# Nanobody mutations against a bacterial DinB-like domain-containing protein

The nanobody covers a mostly helical surface of a bacterial DinB-like domain-containing protein, where methionine, leucine and valine side chains lie among charged residues and adjoining loops. Its CDR2 and CDR3 loops make most of the starting contacts.

Target sequence: MTWRPVEGMLTLGQLVRHLAQAEMMCQEVVKGHWDLKQLLAVRRDLDLIEATGPAENLMAELALLEVTHRETLELLGTLTDEDLARSMNGLAGRVTLYDVILGLCEHEAHHRGQIVAYLRMLGIEHLSPWGF

Starting nanobody (VHH): QVQLVESGGGLVQPGGSLRLSCAASGFTDDNYTIAWFRQAPGKEREGVSWLIVRYDFTTYVDSVKDRFTISRHNANNTVYLQMNMLKPEDTAIYYCAALRGKFLTYTAGAYDYWGQGTQVTVSS

A model of the two together, with the target as the first chain:
Amino acid sequence: MTWRPVEGMLTLGQLVRHLAQAEMMCQEVVKGHWDLKQLLAVRRDLDLIEATGPAENLMAELALLEVTHRETLELLGTLTDEDLARSMNGLAGRVTLYDVILGLCEHEAHHRGQIVAYLRMLGIEHLSPWGF
Amino acid sequence: QVQLVESGGGLVQPGGSLRLSCAASGFTDDNYTIAWFRQAPGKEREGVSWLIVRYDFTTYVDSVKDRFTISRHNANNTVYLQMNMLKPEDTAIYYCAALRGKFLTYTAGAYDYWGQGTQVTVSS
């Protein structure tokens, strides 16, 4: 809800919204609407608490993430090897769509660890982040 | 050829209500996000409310939460901003903005399409 570990960090609800929005942006890159440079410019702003906005309804944010993730998986399931090899501008040169998708996976793993840390600080029991 | 046209602005007493409309044309699917921004005299343009069209997901800045409601009429691709319990500080030009994609951001510069704006004045 509104709890955060220290001033300047996202709340749990904002973290969930942040994950959903990263997937939404990746979907735009996959569709060819954005390149990685455009995505990262917008994404940098979304790391700011002010740009993310309030996310006080955790259940609504989880529902948003669920529908977003389902659509991401469906979209990724349509990609061919040629699609994955498509290059685009990155921050330090050309990257492939494969690199962008791998970056999304790394982003989710990073914030999953952050969520686990939040749950431990709150004394909330949770499953292993590795699924076992 | 995306076009956004706002309407419904006007003069209203404090505590009153207005409904703004944003007629969106040129989108071929529901893969876009509509936002309302406003700009008071001498101030920066600020976000007010957002709708991710495909997911029917809405959010608001705290200052208008519980007073404003964003919604969409499916038949004509019109997005509404119902503004209740209006206050003098709500006086501003209200803009409808859109971006292609299912995400939202509070940053005005990320929005590719803008209407011309509609004036809302809350005064006794």

All structures and binding effects described here are computed, not measured. Numbering is sequential along each chain and follows no antibody scheme. Each round mutates the parent, the best design so far, and is compared with it.

## Round 1: p.Tyr55Phe and p.Thr107Val

Together, p.Tyr55Phe and p.Thr107Val are expected to hurt. In the parent, CDR2 Tyr55 lies against target Met24, Leu64, Val67 and Glu71 and hydrogen-bonds to Glu71, while CDR3 Thr107 grazes target Ala51. Both mutations remove a hydroxyl, but the variant cannot be placed reliably, and their effects cannot be separated.

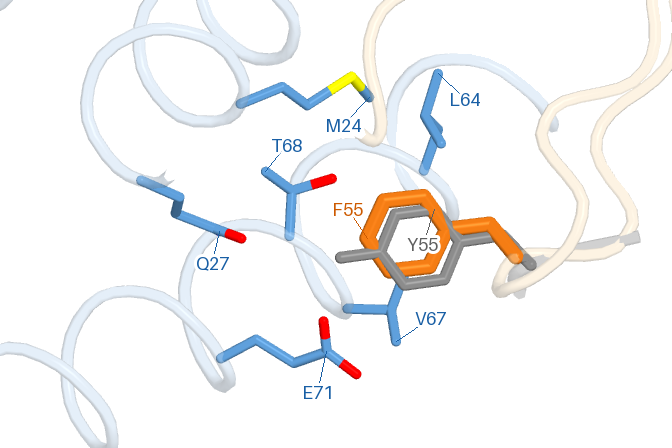
Overlay of p.Tyr55Phe on the parent's pose, with the old side chain gray, the new one orange and target residues, including Met24, Leu64, Val67 and Glu71, blue. Each close-up shows one of several predicted models, with close polar atoms joined by dashes; the text follows the consensus of the predictions, so the two can differ.

## Round 2: p.Ile52Lys and p.Phe103Tyr

With p.Ile52Lys and p.Phe103Tyr, predicted binding is weaker. The parent's Ile52 brushes target Met24 and Leu64, and its Phe103 sits among target Met24, Met25, Trp34 and Val42. No dependable binding geometry emerges. Either the new charge or the new hydroxyl could be unwelcome in these nonpolar surroundings.

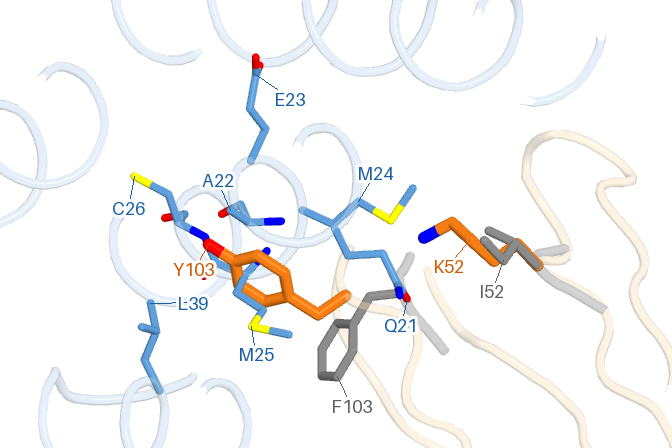
Overlay of p.Ile52Lys and p.Phe103Tyr on the parent's pose, with target Gln21, Met24 and Met25.

## Round 3: p.Arg54Gly and p.Gly101Asp

The calculation disfavors p.Arg54Gly with p.Gly101Asp. The parent's Arg54 forms a salt bridge with target Glu71, whereas its Gly101 has no stable contact. The variant's placement is uncertain. Losing the bridge, adding an acid near target Glu28 or altering loop flexibility could each contribute.

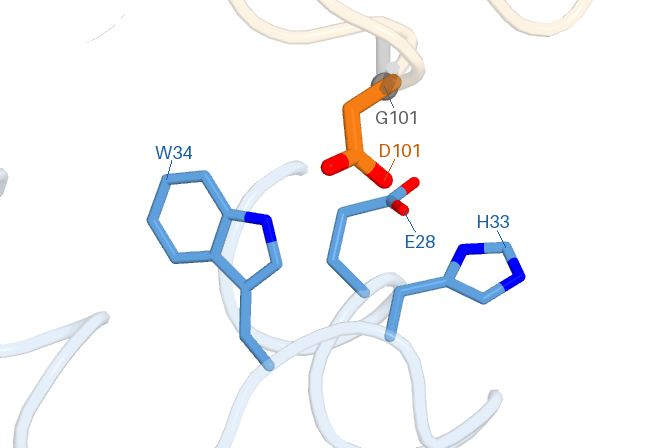
Overlay of p.Gly101Asp on the parent's pose, with target Glu28, His33 and Trp34.

## Round 4: p.Tyr55Asp

The p.Tyr55Asp variant ranks worse and has no trustworthy pose. Aspartate probably covers target Met24, Leu64 and Val67 poorly, and it would put a negative charge near target Glu71, the tyrosine's hydrogen-bond partner.

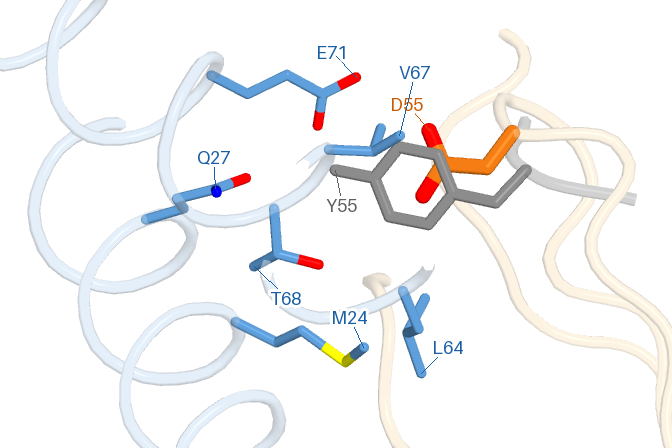
Close-up of p.Tyr55Asp with target Met24, Leu64, Val67 and Glu71.

## Round 5: p.Tyr106Met and p.Thr107Leu

Combining p.Tyr106Met and p.Thr107Leu is expected to help. Where Tyr106 rests on target Gly53 and Pro54, Met106 follows the target from Glu50 to Gly53 and makes a backbone-to-backbone hydrogen bond with Ala51. Leu107 turns a glancing contact with target Ala51 into packing against Glu50 and Ala51. Elsewhere, binder Thr59 gains a hydrogen bond to target Arg17.

The nonpolar pair seems to let CDR3 settle closer to this loop, though neither mutation can be credited alone. Both are carried forward.

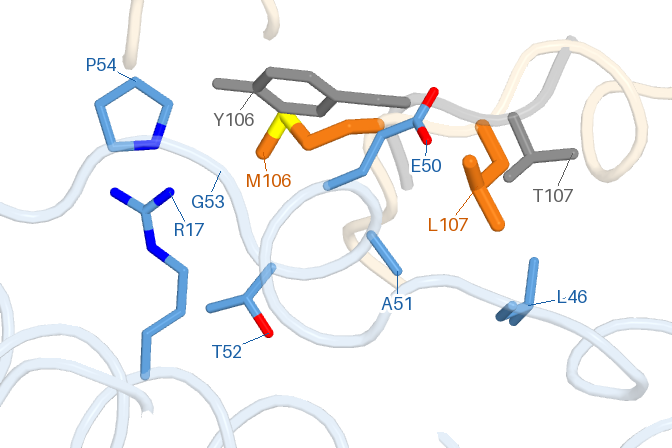
Close-up of p.Tyr106Met and p.Thr107Leu with target Glu50, Ala51, Thr52, Gly53 and Pro54.

## Round 6: p.Tyr55Arg

Predicted binding is much weaker with p.Tyr55Arg, and no reliable pose is found. Arginine could in principle pair with target Glu71, but its flexible, charged side chain is probably a poor substitute for a ring against target Leu64 and Val67.

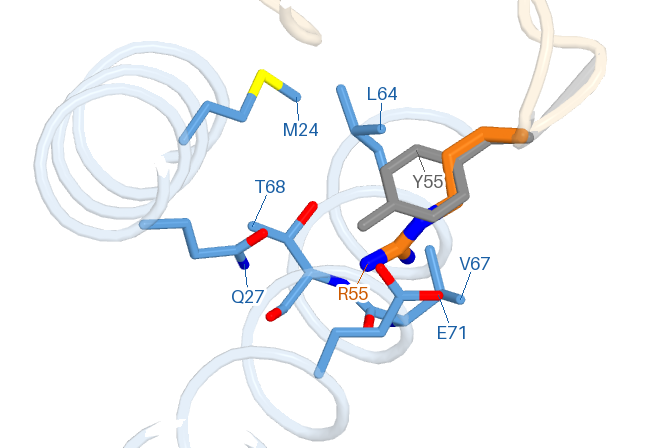
Overlay of p.Tyr55Arg on the parent's pose, with target Leu64, Val67 and Glu71.

## Round 7: p.Phe103Trp

The calculation favors p.Phe103Trp. Tryptophan keeps the phenylalanine's contacts with target Met25 and Trp34 and adds Gln21, suggesting that the larger ring fills this site more fully. Binder Phe57 also gains contacts with target Arg17 and Glu61, and binder Thr105 hydrogen-bonds to the backbone of target Ala51. This variant becomes the parent.

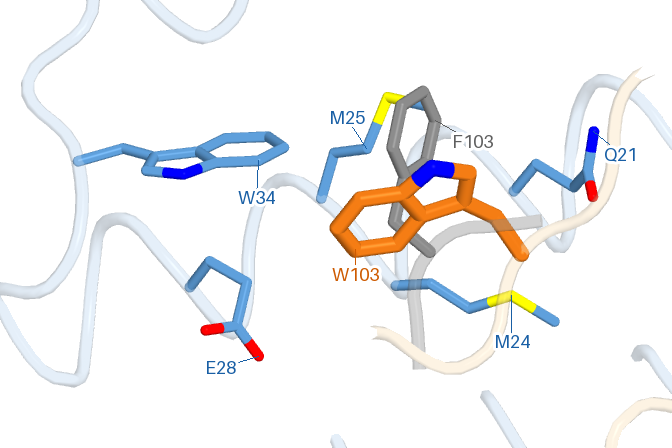
Close-up of p.Phe103Trp with target Gln21, Met25 and Trp34.

## Round 8: p.Phe57Lys

The p.Phe57Lys variant ranks far worse. In the parent, this CDR2 ring nestles against target Arg17, Ala60, Glu61 and Leu64. The variant cannot be positioned with confidence, but lysine plausibly gives up that broad packing while bringing a positive charge near Arg17.

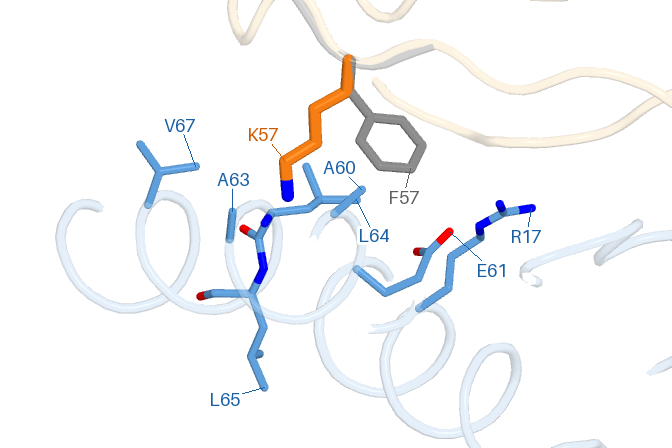
Overlay of p.Phe57Lys on the parent's pose, with target Arg17, Ala60, Glu61 and Leu64.

## Round 9: p.Leu107Val

Predicted binding is essentially unchanged by p.Leu107Val. Valine retains the contact with target Ala51 and adds Leu46, while binder Lys102 switches its salt bridge from target Glu71 to Glu28. Either aliphatic side chain appears adequate, and the parent keeps Leu107.

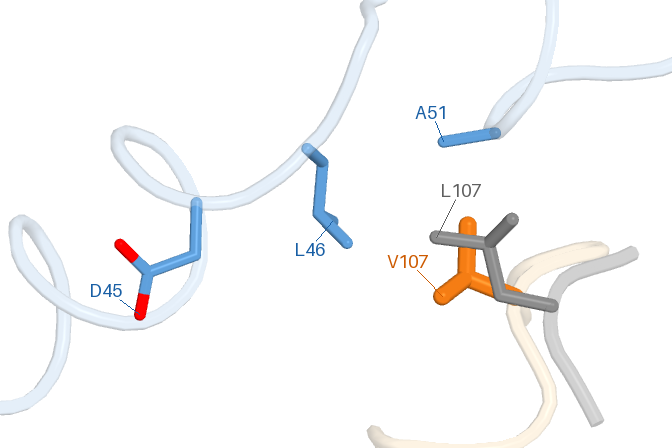
Close-up of p.Leu107Val with target Asp45, Leu46 and Ala51.

## Round 10: p.Tyr55Phe

On its own, p.Tyr55Phe is strongly disfavored by the calculation, and its pose is unresolved. Phenylalanine preserves the ring that meets target Met24, Leu64 and Val67 but cannot hydrogen-bond to Glu71. Alongside the aspartate and arginine results, this suggests the site needs both ring and hydroxyl.

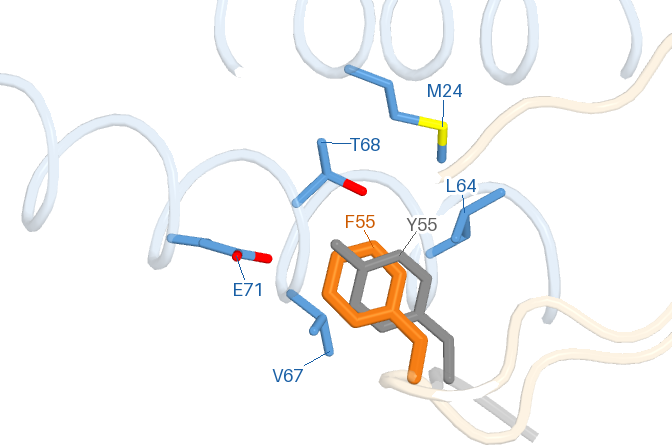
Close-up of p.Tyr55Phe with target Met24, Leu64, Val67 and Glu71.

## Round 11: p.Gly101Asn

The p.Gly101Asn variant ranks better. Glycine has no steady partner, and asparagine only grazes target Trp34, which hardly explains the result. Elsewhere, binder Tyr55 gains packing with target Thr68, binder Trp103 with target Glu28, and binder Thr105 with target Leu46, although binder Thr59 loses its hydrogen bond to target Arg17. Replacing glycine may steady CDR3. Asn101 joins the parent.

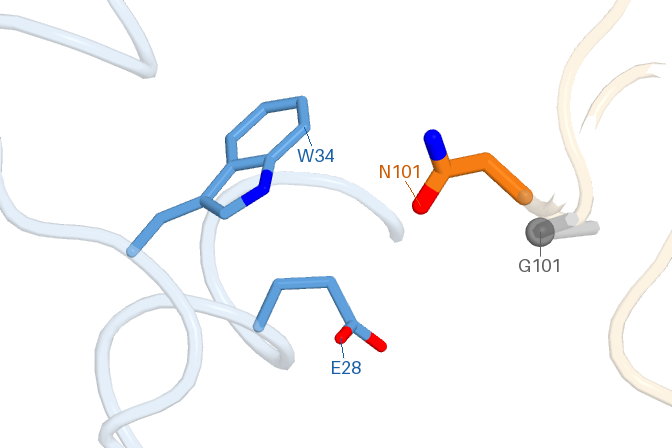
Close-up of p.Gly101Asn with target Glu28 and Trp34.

## Round 12: p.Lys102Thr and p.Leu104Glu

The pair p.Lys102Thr and p.Leu104Glu is expected to hurt considerably. Thr102 still touches target Met24 but lacks the lysine's hydrogen bond to target Gln27 and salt bridge with Glu71. Glu104 replaces leucine's packing against target Arg17 with a salt bridge and keeps the backbone hydrogen bond to Gln21. Neither that new bridge nor removing a like charge near target Lys31 appears to compensate, but the loss cannot be assigned to one mutation.

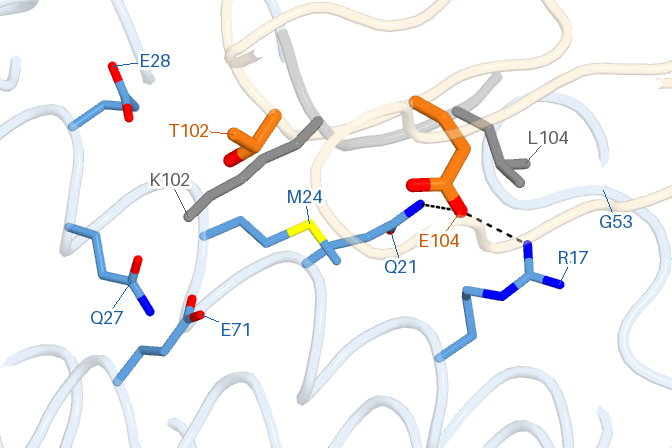
Close-up of p.Lys102Thr and p.Leu104Glu with target Arg17, Gln21, Met24, Gln27 and Glu71.

## Round 13: p.Asn31Asp

With p.Asn31Asp, the design ranks about level with the parent. CDR1 Asn31 hydrogen-bonds to target Glu28 in the starting design, but here neither it nor aspartate holds a steady contact, which fits the neutral result. Asn31 stays.

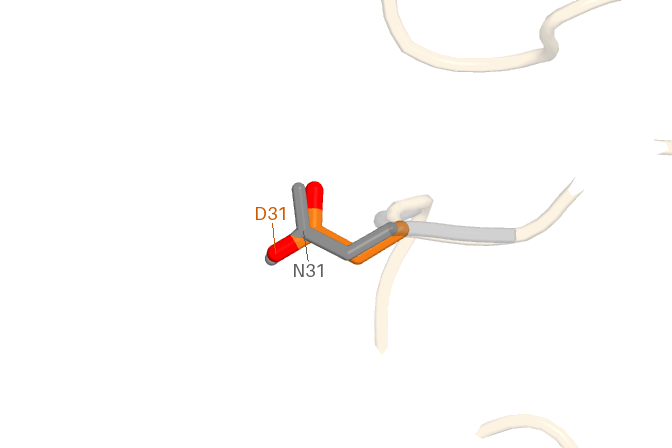
Close-up of p.Asn31Asp, with no target residue near enough to draw.

## Round 14: p.Asp56Gly

Predicted binding is weaker with p.Asp56Gly. Neither residue has a lasting target contact, so the effect is probably indirect, perhaps through a looser CDR2. The flanking Tyr55 and Phe57 lose contact with target Thr68 and Arg17, respectively, and binder Thr105 loses its hydrogen bond to target Ala51. Gains at binder Thr59 and Leu107 apparently do not offset this.

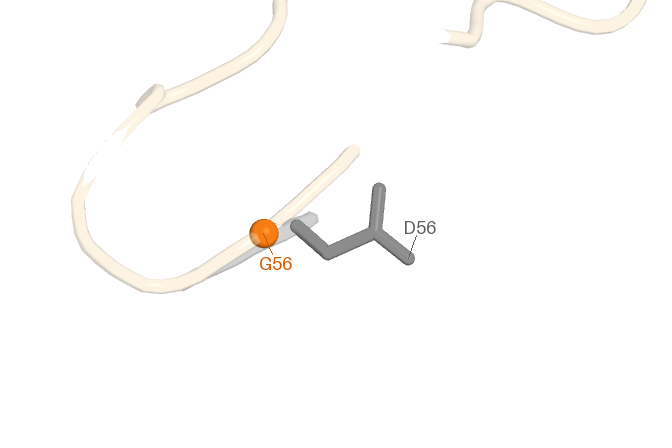
Close-up of p.Asp56Gly, with no target residue within drawing range.

## Round 15: p.Thr33Ser

The calculation is indifferent to p.Thr33Ser. Neither side chain at this CDR1 position consistently touches the target, and an added contact between binder Met106 and target Pro54 brings no clear benefit. The parent is retained.

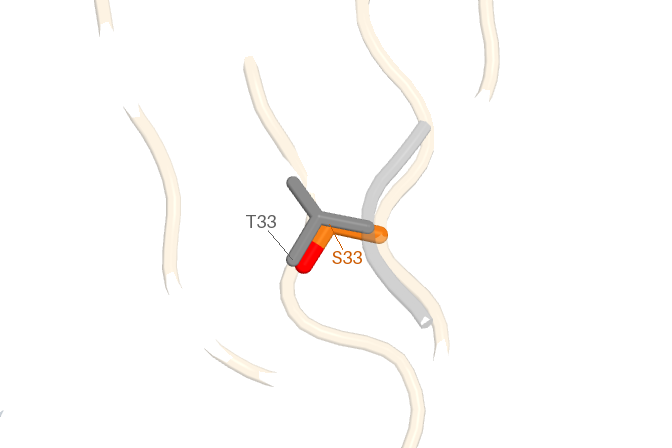
Close-up of p.Thr33Ser, with no target residue close enough to show.

## The final design

The best design is the round 11 variant, carrying p.Gly101Asn, p.Phe103Trp, p.Tyr106Met and p.Thr107Leu, all in CDR3. It ranks far better than the start, and its interface is predicted with confidence.

Final sequence: QVQLVESGGGLVQPGGSLRLSCAASGFTDDNYTIAWFRQAPGKEREGVSWLIVRYDFTTYVDSVKDRFTISRHNANNTVYLQMNMLKPEDTAIYYCAALRNKWLTMLAGAYDYWGQGTQVTVSS

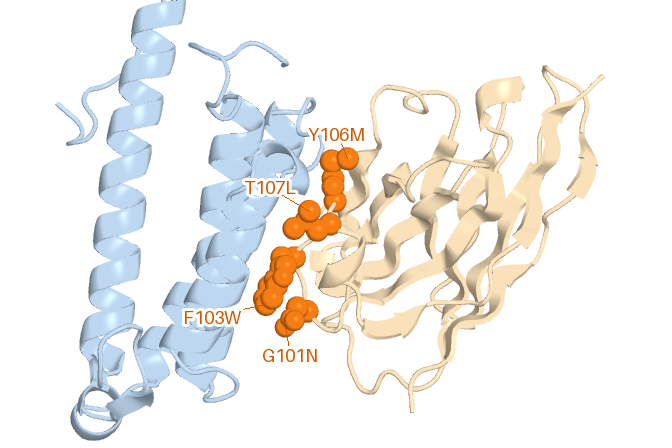
The whole final complex, with the target pale blue, the binder pale orange and side chains that differ from the start as orange spheres.

## What the target wants from a binder

In CDR2, the predictions favor two aromatic anchors. Tyr55 covers target Met24, Leu64, Val67 and Thr68 while hydrogen-bonding to Glu71, and Phe57 lies against target Arg17, Ala60, Glu61 and Leu64.

In CDR3, they favor a large ring at 103, with tryptophan filling the site around target Met24, Met25, Trp34 and Val42. Methionine at 106, paired with leucine or valine at 107, suits the surface around target Ala51, and asparagine is preferred to glycine at 101. Binder Arg54 and Lys102 form salt bridges with target Glu71, and binder Leu104 rests against target Arg17. These three seem worth keeping, although they are mutated only in pairs.

The predictions argue against charged replacements for either CDR2 anchor, removing the Tyr55 hydroxyl, and glycine at binder position 56. The conservative CDR1 mutations at 31 and 33 make little computed difference.